# Shaping a minibinder against a CheW-like domain

A proline on a loop of the target is the landmark of this site, touched by two helices of the starting binder. Beside it lie strands bearing valines, an arginine and a glutamate. The target is a CheW-like domain-containing protein from Enterobacteriaceae, and the binder has 82 residues.

Target sequence: MSQQLEQILALNHGEKPECESVDEPQRTLVLFQLAENNFAFYGAQIKEILAERPISWVPCCAPMLEGVINYRGRVESVMRLDSLIDKPVANPAGKRTILIGCGEKMQSGILIDKLIDVLEVAESQIHQPGDSLPPVLQTIAAGVVNVAETWFTLLDLDLVFDRYQETSGYEVSH

Starting binder: SFYDHFTKEQIIQLLEIILIIFGFNEKGLRKYLKDPEVQKMLDKIMKKYLTPKEAKEIKEKLKNGGDPNDIMKDLIAKIRKN

Backbone model:
């Protein structure tokens, strides 16, 4: 009854409810591109976004680890997200971005092709992932979201990290 | 080798990263530890930071098929102590 009117008046007077919208809870998303795919992580799971820097190779039998970097004086891993989703592709020549992802049990850099945007969406805009997602994405997706007429697959960083650990040292026959 | 320039603390951090990435998958950690390049890396690290007795103990545990997570934790602990 008067609830909508009060919210209209608050917006018109430049008053914005501090982080509590009764109508629309907000989630920060980090939108990015990897190969021809549009993905997102929750902003709460991304500690920092880094420009590409030299990555030191580490002996590894799996393609999931790109290498390590010096992150604020500490050694930090850099993981390849594409190694989980598709067959490995030739490394693109362009500069790439590192997302420092901090999950419940693990922190790592994640190598992406480019950052698209960091923005807020209403939680109601995040839909359940449909059966049309490729099977590998279904295991790590938290949802799908449309932003500016583009669909993004929202990944759950903790599920991504679980997948890395499940597939470490495990090779699919080529 | 890139790790030739790492400090002792950075070597510990590298080994901790390996344990975190592979430690939840025992098969994956065993496969990783059997890789010839990984063995060369571990041998160089052990020669630099462990006594010959400590290095022999770690190598014997790896050959005897002990829990790879415990072996890696033991290696890290020995490096920290020295």

None of these binders has been made or assayed, so every structure and outcome is computed. Each candidate changes the binder and is compared with the baseline, the best design up to that point.

## 1. What happens with aspartate in place of Glu37?

Prediction: The candidate ranks about level with the baseline, which stays. Glu37, in the binder's third helix, only grazes the target's Pro59, and aspartate grazes Pro59 and Trp57. Such faint contact probably leaves little for a shorter acid to gain or lose.

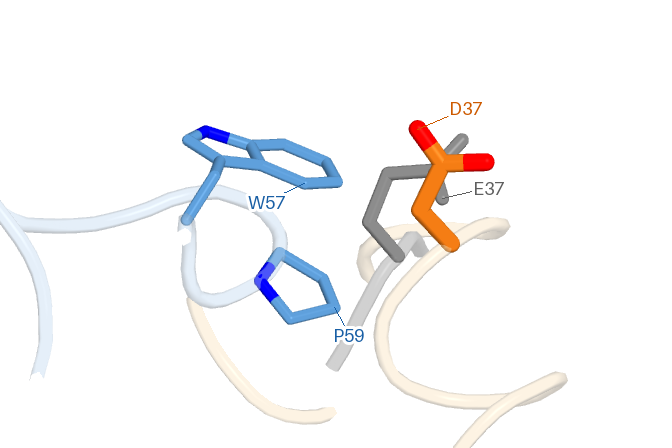
Aspartate in place of Glu37 near target Trp57 and Pro59, with the old side chain gray, the new one orange and target residues blue. Only one of the repeated predictions is pictured each time, with dashes for its possible hydrogen bonds; the description keeps to bonds found in a majority of the models.

## 2. How does leucine in place of Ile21 fare?

Prediction: Affinity is expected to hold steady, and isoleucine stays. From the binder's first helix, either residue rests against the target's Leu65 and Met79, and leucine adds a backbone hydrogen bond to target Ser168. This nonpolar patch seems to accept both shapes.

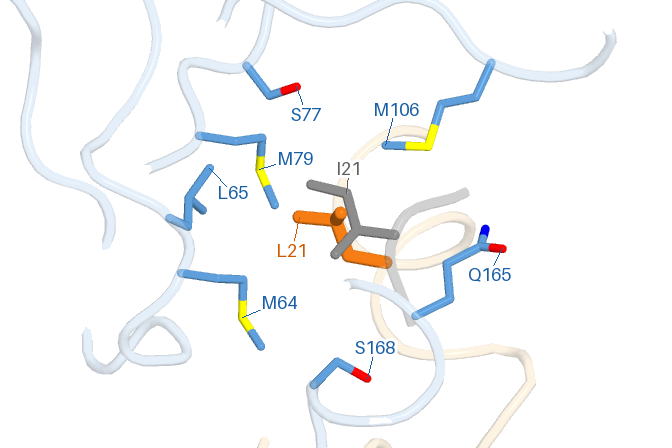
Leucine in place of Ile21, with target Leu65, Met79 and Ser168.

## 3. What about aspartate in place of Leu14?

Prediction: The change is predicted to destabilize the complex severely and is dropped. Leu14, in the first helix, lies against the target's Val58, whereas the aspartate version cannot be placed reliably on the target. A likely cause is the cost of stripping water from a charge beside a nonpolar surface.

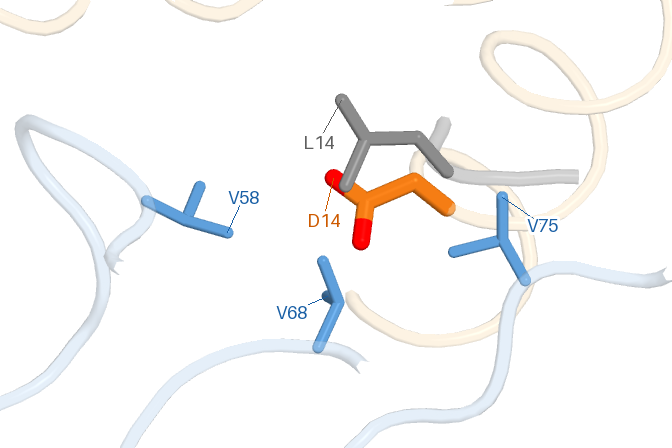
Aspartate in place of Leu14, with target Val58, Val68 and Val75.

## 4. What is the effect of phenylalanine in place of Tyr32?

Prediction: The ranking hardly moves, so tyrosine remains. Tyr32, in the second helix, touches the target's Pro59 and Cys60 and hydrogen-bonds to the Pro59 backbone. Phenylalanine, lacking the hydroxyl, keeps only Cys60, and binder Phe22 loses its hold on target Ser168. The hydrogen bond appears dispensable.

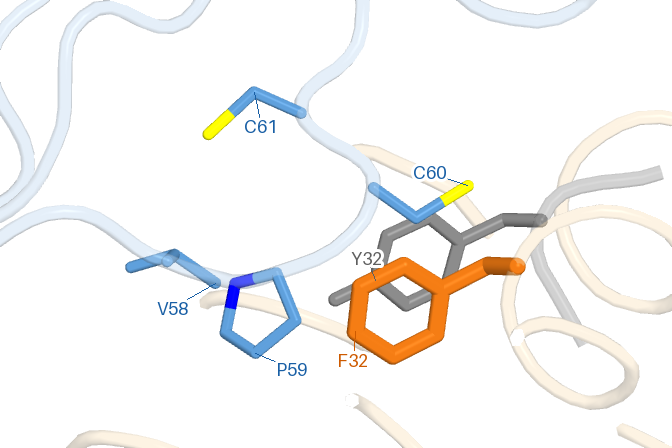
Phenylalanine in place of Tyr32, with target Pro59 and Cys60.

## 5. How does the design respond to alanine in place of Phe24?

Prediction: This candidate ranks better and becomes the baseline. Both residues touch the target's Gln165 from the loop after the binder's first helix, so the contacts do not explain the gain. Perhaps a methyl group fits beside this polar residue more easily than a bulky ring.

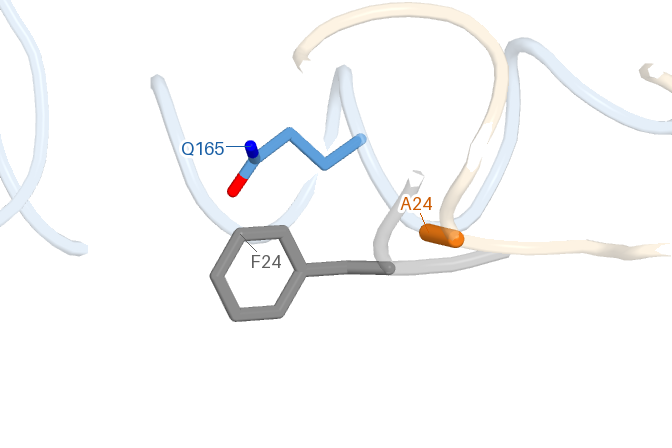
Alanine in place of Phe24, with target Gln165.

## 6. What happens with lysine in place of Leu14?

Prediction: Lysine is expected to reduce affinity sharply, and leucine is kept. Where leucine meets the target's Val58, lysine leaves the binder without a trustworthy modelled position. Since aspartate fares similarly, the problem seems to be charge of either sign in a nonpolar setting.

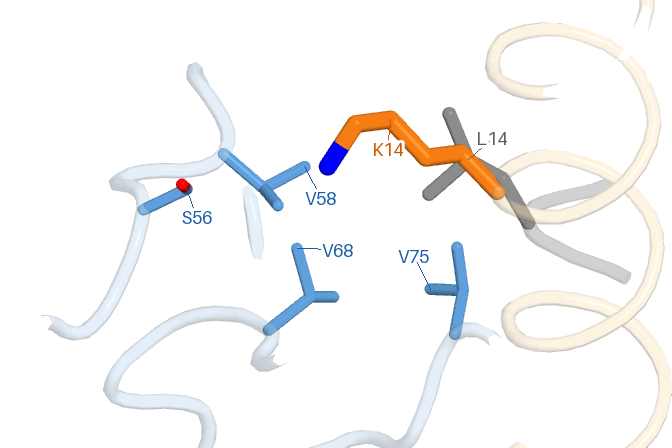
Lysine in place of Leu14, with target Val58, Val68 and Val75.

## 7. What follows from leucine in place of Glu37?

Prediction: The complex is predicted to be about as stable as before, and the baseline stands. Glutamate skims the target's Pro59, while leucine skims Pro59 and Trp57. With acidic and nonpolar residues ranking alike, this position looks peripheral.

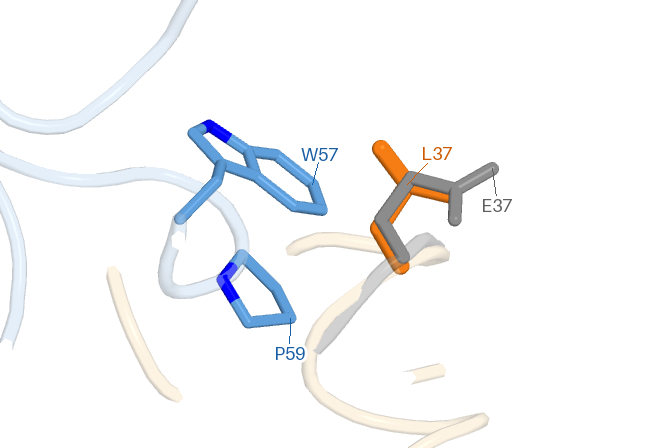
Leucine in place of Glu37, with target Trp57 and Pro59.

## 8. How do threonine in place of Ile17 and glutamine in place of Phe22 fare?

Prediction: The pair ranks worse and is set aside. In the first helix, Ile17 covers the target's Val75, Glu76 and Ser77, but threonine merely brushes Val75 and Ser77. Phe22 lightly touches target Cys60 and Ser168, while glutamine meets Cys61 and hydrogen-bonds to its backbone.

Elsewhere, binder Tyr3 and Phe6 gain contacts as Phe2 and Ile20 lose some. Reduced nonpolar coverage may explain the decline, though neither change can be singled out.

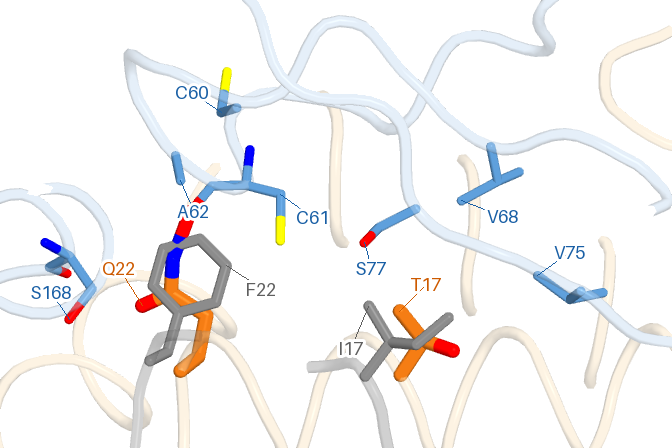
Threonine in place of Ile17 and glutamine in place of Phe22, with target Cys61, Val75 and Ser77.

## 9. What does glycine in place of Asp35 do?

Prediction: No real shift in affinity is expected, and aspartate stays. Asp35, in the loop before the third helix, leans on the target's Cys60. Glycine makes no lasting contact, while binder Glu37 settles against target Trp57. The lost contact may be minor, or offset by the new one.

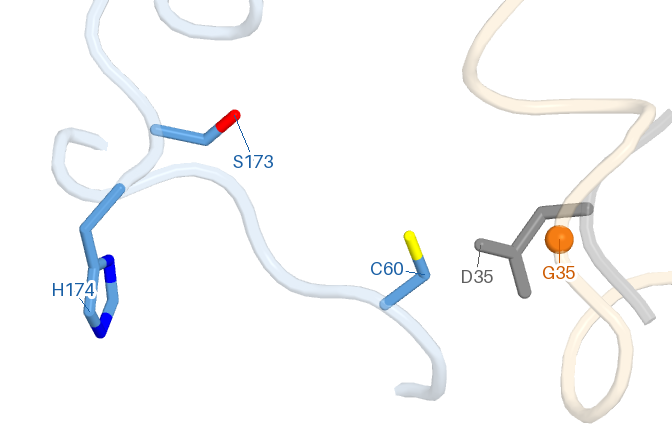
Glycine in place of Asp35, with target Cys60.

## 10. What about leucine in place of Phe2 and glycine in place of Ala24?

Prediction: Together they are predicted to destabilize the complex, so neither is kept. Near the binder's N-terminus, Phe2 spans the target's Ser56, Trp57, Val58 and Val68, of which leucine retains only Ser56. Glycine gives up alanine's contact with target Gln165.

Binder Tyr3 and Tyr32 pick up target Pro59 and Cys61 respectively, apparently without making up the difference. Either change could be responsible.

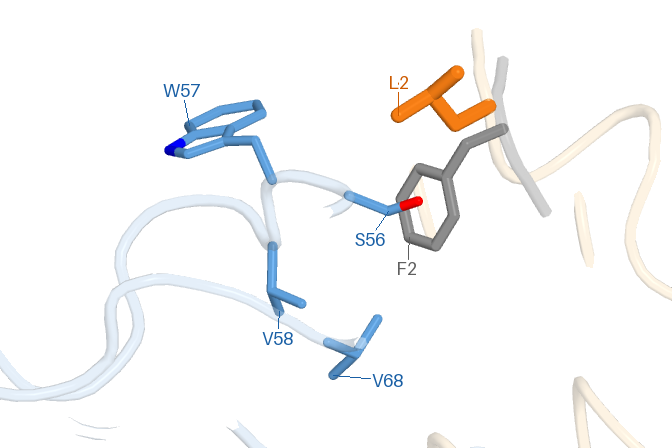
Leucine in place of Phe2, with target Ser56, Trp57, Val58 and Val68.

## 11. What is the effect of aspartate in place of Gln13?

Prediction: Aspartate is expected to enhance affinity and joins the baseline. Gln13, in the first helix, touches the target's Arg74 and Val75 and hydrogen-bonds to the Val75 backbone. Aspartate preserves all of this and adds a salt bridge to Arg74, the probable source of the gain. Unlike neighbouring position 14, this one offers a charge a partner.

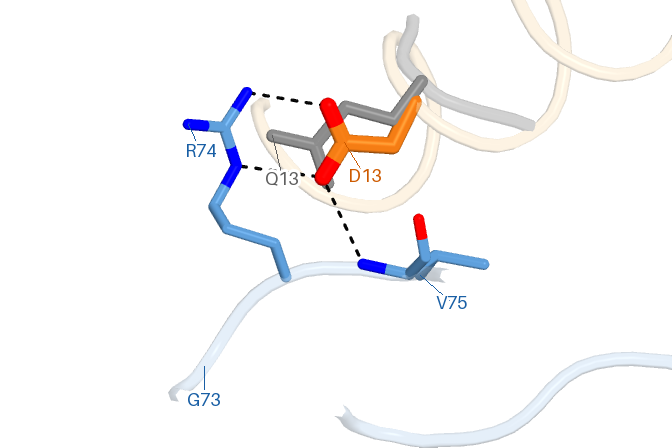
Aspartate in place of Gln13, with target Arg74 and Val75.

## 12. What happens with tyrosine in place of Ile18 and lysine in place of Ile20?

Prediction: The pair is predicted to stabilize the complex, and both first-helix changes are carried forward. Ile18 has no persistent target contact, whereas tyrosine reaches Val58 and hydrogen-bonds to the Pro59 backbone.

Lysine keeps Ile20's contact with target Met106 and its backbone hydrogen bond to Gln165, adding a salt bridge to Glu76 and a hydrogen bond to the Gln107 backbone. Its long carbon chain can serve as a nonpolar surface while its tip finds polar partners. Binder Lys31 also gains contact with target Glu171. How the credit divides between the changes is unknown.

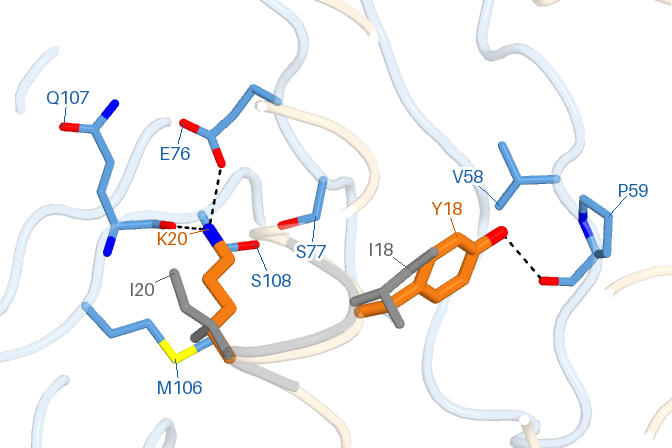
Tyrosine in place of Ile18 and lysine in place of Ile20, with target Val58, Pro59, Glu76, Met106 and Gln107.

## 13. How does histidine in place of Gly28 fare?

Prediction: It ranks much like the baseline and is not adopted. Gly28, in the second helix, just reaches the target's Gly169. Histidine rests against target Ser168 and hydrogen-bonds to it, but binder Lys31 loses its contact and salt bridge with target Glu171. Gain and loss may cancel.

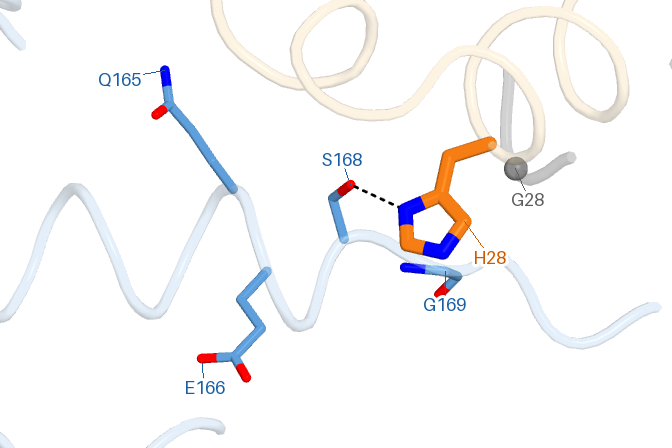
Histidine in place of Gly28, with target Ser168 and Gly169.

## 14. What follows from tyrosine in place of Phe22?

Prediction: Expected affinity is essentially unchanged, and phenylalanine remains. Both rings lie against the target's Ser168, and the added hydroxyl finds no target partner. A salt bridge appears elsewhere, between binder Glu9 and target Arg74, without evident benefit.

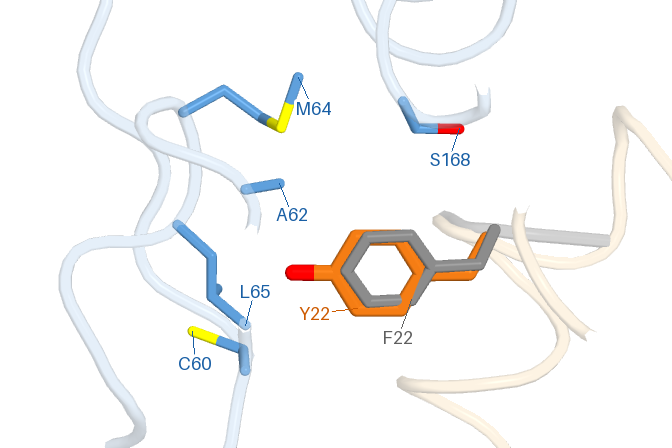
Tyrosine in place of Phe22, with target Met64, Leu65 and Ser168.

## 15. What does arginine in place of Tyr18 do?

Prediction: Arginine is expected to reduce affinity, so tyrosine stays. Arginine keeps the hydrogen bond to the target's Pro59 backbone, adds one to the Cys60 backbone and touches Cys61, but abandons Val58. Binder Lys31 also parts from target Glu171, and binder Glu37 from Pro59. Covering Val58 may be worth more than an extra hydrogen bond.

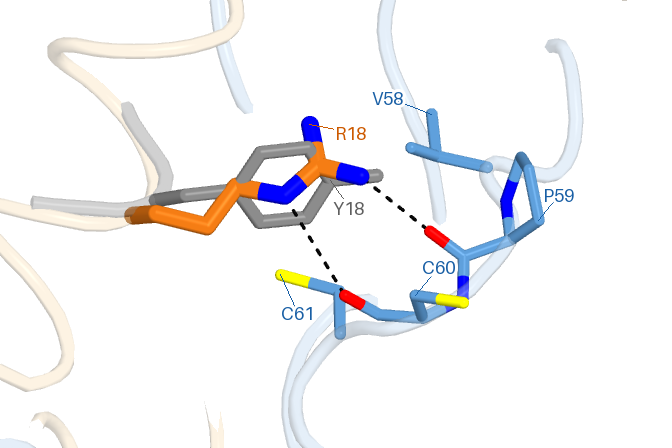
Arginine in place of Tyr18, with target Val58, Pro59, Cys60 and Cys61.

## 16. What about isoleucine in place of Ala24 and phenylalanine in place of Asn25?

Prediction: This candidate ranks worse, leaving the baseline as it is. Isoleucine touches the target's Gln165, as alanine does. Next along the binder loop, phenylalanine trades asparagine's contact with target Gly169 for Gln165 and Glu166, and binder Lys31 rests less closely on target Glu171. Bulky nonpolar groups may suit this polar helix poorly, though the two effects cannot be separated.

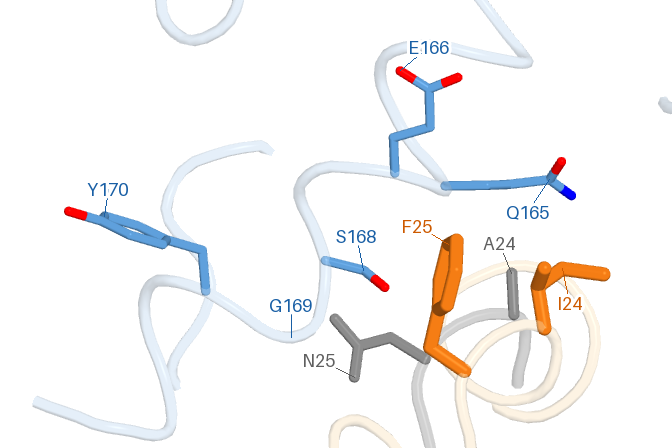
Isoleucine in place of Ala24 and phenylalanine in place of Asn25, with target Gln165, Glu166 and Gly169.

## 17. How does the design respond to valine in place of Tyr32?

Prediction: Valine is predicted to stabilize the complex and is adopted. In this baseline, tyrosine's only steady target partner is Cys60, which valine retains. Binder Lys27 gains contact with target Tyr170, while Lys31 loses its contact and salt bridge with target Glu171. The contacts give no clear explanation. Since phenylalanine makes little difference here, shedding the ring may let the second helix settle differently.

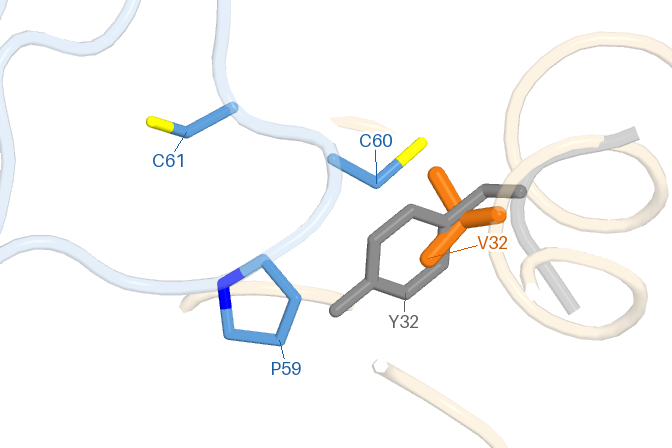
Valine in place of Tyr32, with target Pro59, Cys60 and Cys61.

## What does this target want from a binder?

The best design carries Asp13, Tyr18, Lys20, Ala24 and Val32. It ranks far better than the start, and its interface is predicted with confidence.

Final binder: SFYDHFTKEQIIDLLEIYLKIFGANEKGLRKVLKDPEVQKMLDKIMKKYLTPKEAKEIKEKLKNGGDPNDIMKDLIAKIRKN

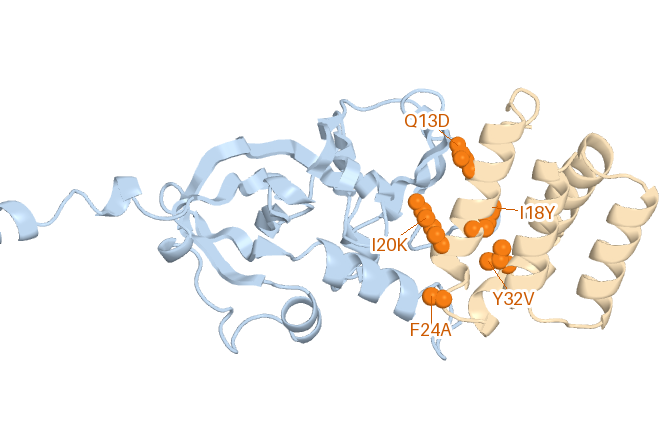
The final complex, with the target pale blue, the binder pale orange and side chains that differ from the start as orange spheres.

The binder's first helix carries most of the modelled interface. The predictions favor a nonpolar core, with Ile17 over the target's Val75 to Ser77 and isoleucine or leucine at 21 against target Leu65 and Met79. They favor keeping Leu14, even though it has no steady target contact in the final model. Binder Phe2 and Tyr18 cover target Val58, and binder Val38 and Met41 flank target Pro59.

Charges are favored where they have partners: binder Asp13 with target Arg74 and, as part of a paired change, binder Lys20 with target Glu76. Compact side chains rank well at binder positions 24 and 32. Position 22 accepts phenylalanine or tyrosine, and positions 28, 35 and 37 tolerate the changes tried.

Above all, the predictions argue against a charge at binder position 14, and also against arginine at 18. With less certainty, because the changes come in pairs, they discourage polar residues at 17 and 22, smaller ones than Phe2 and Ala24, and bulky nonpolar groups at 24 and 25.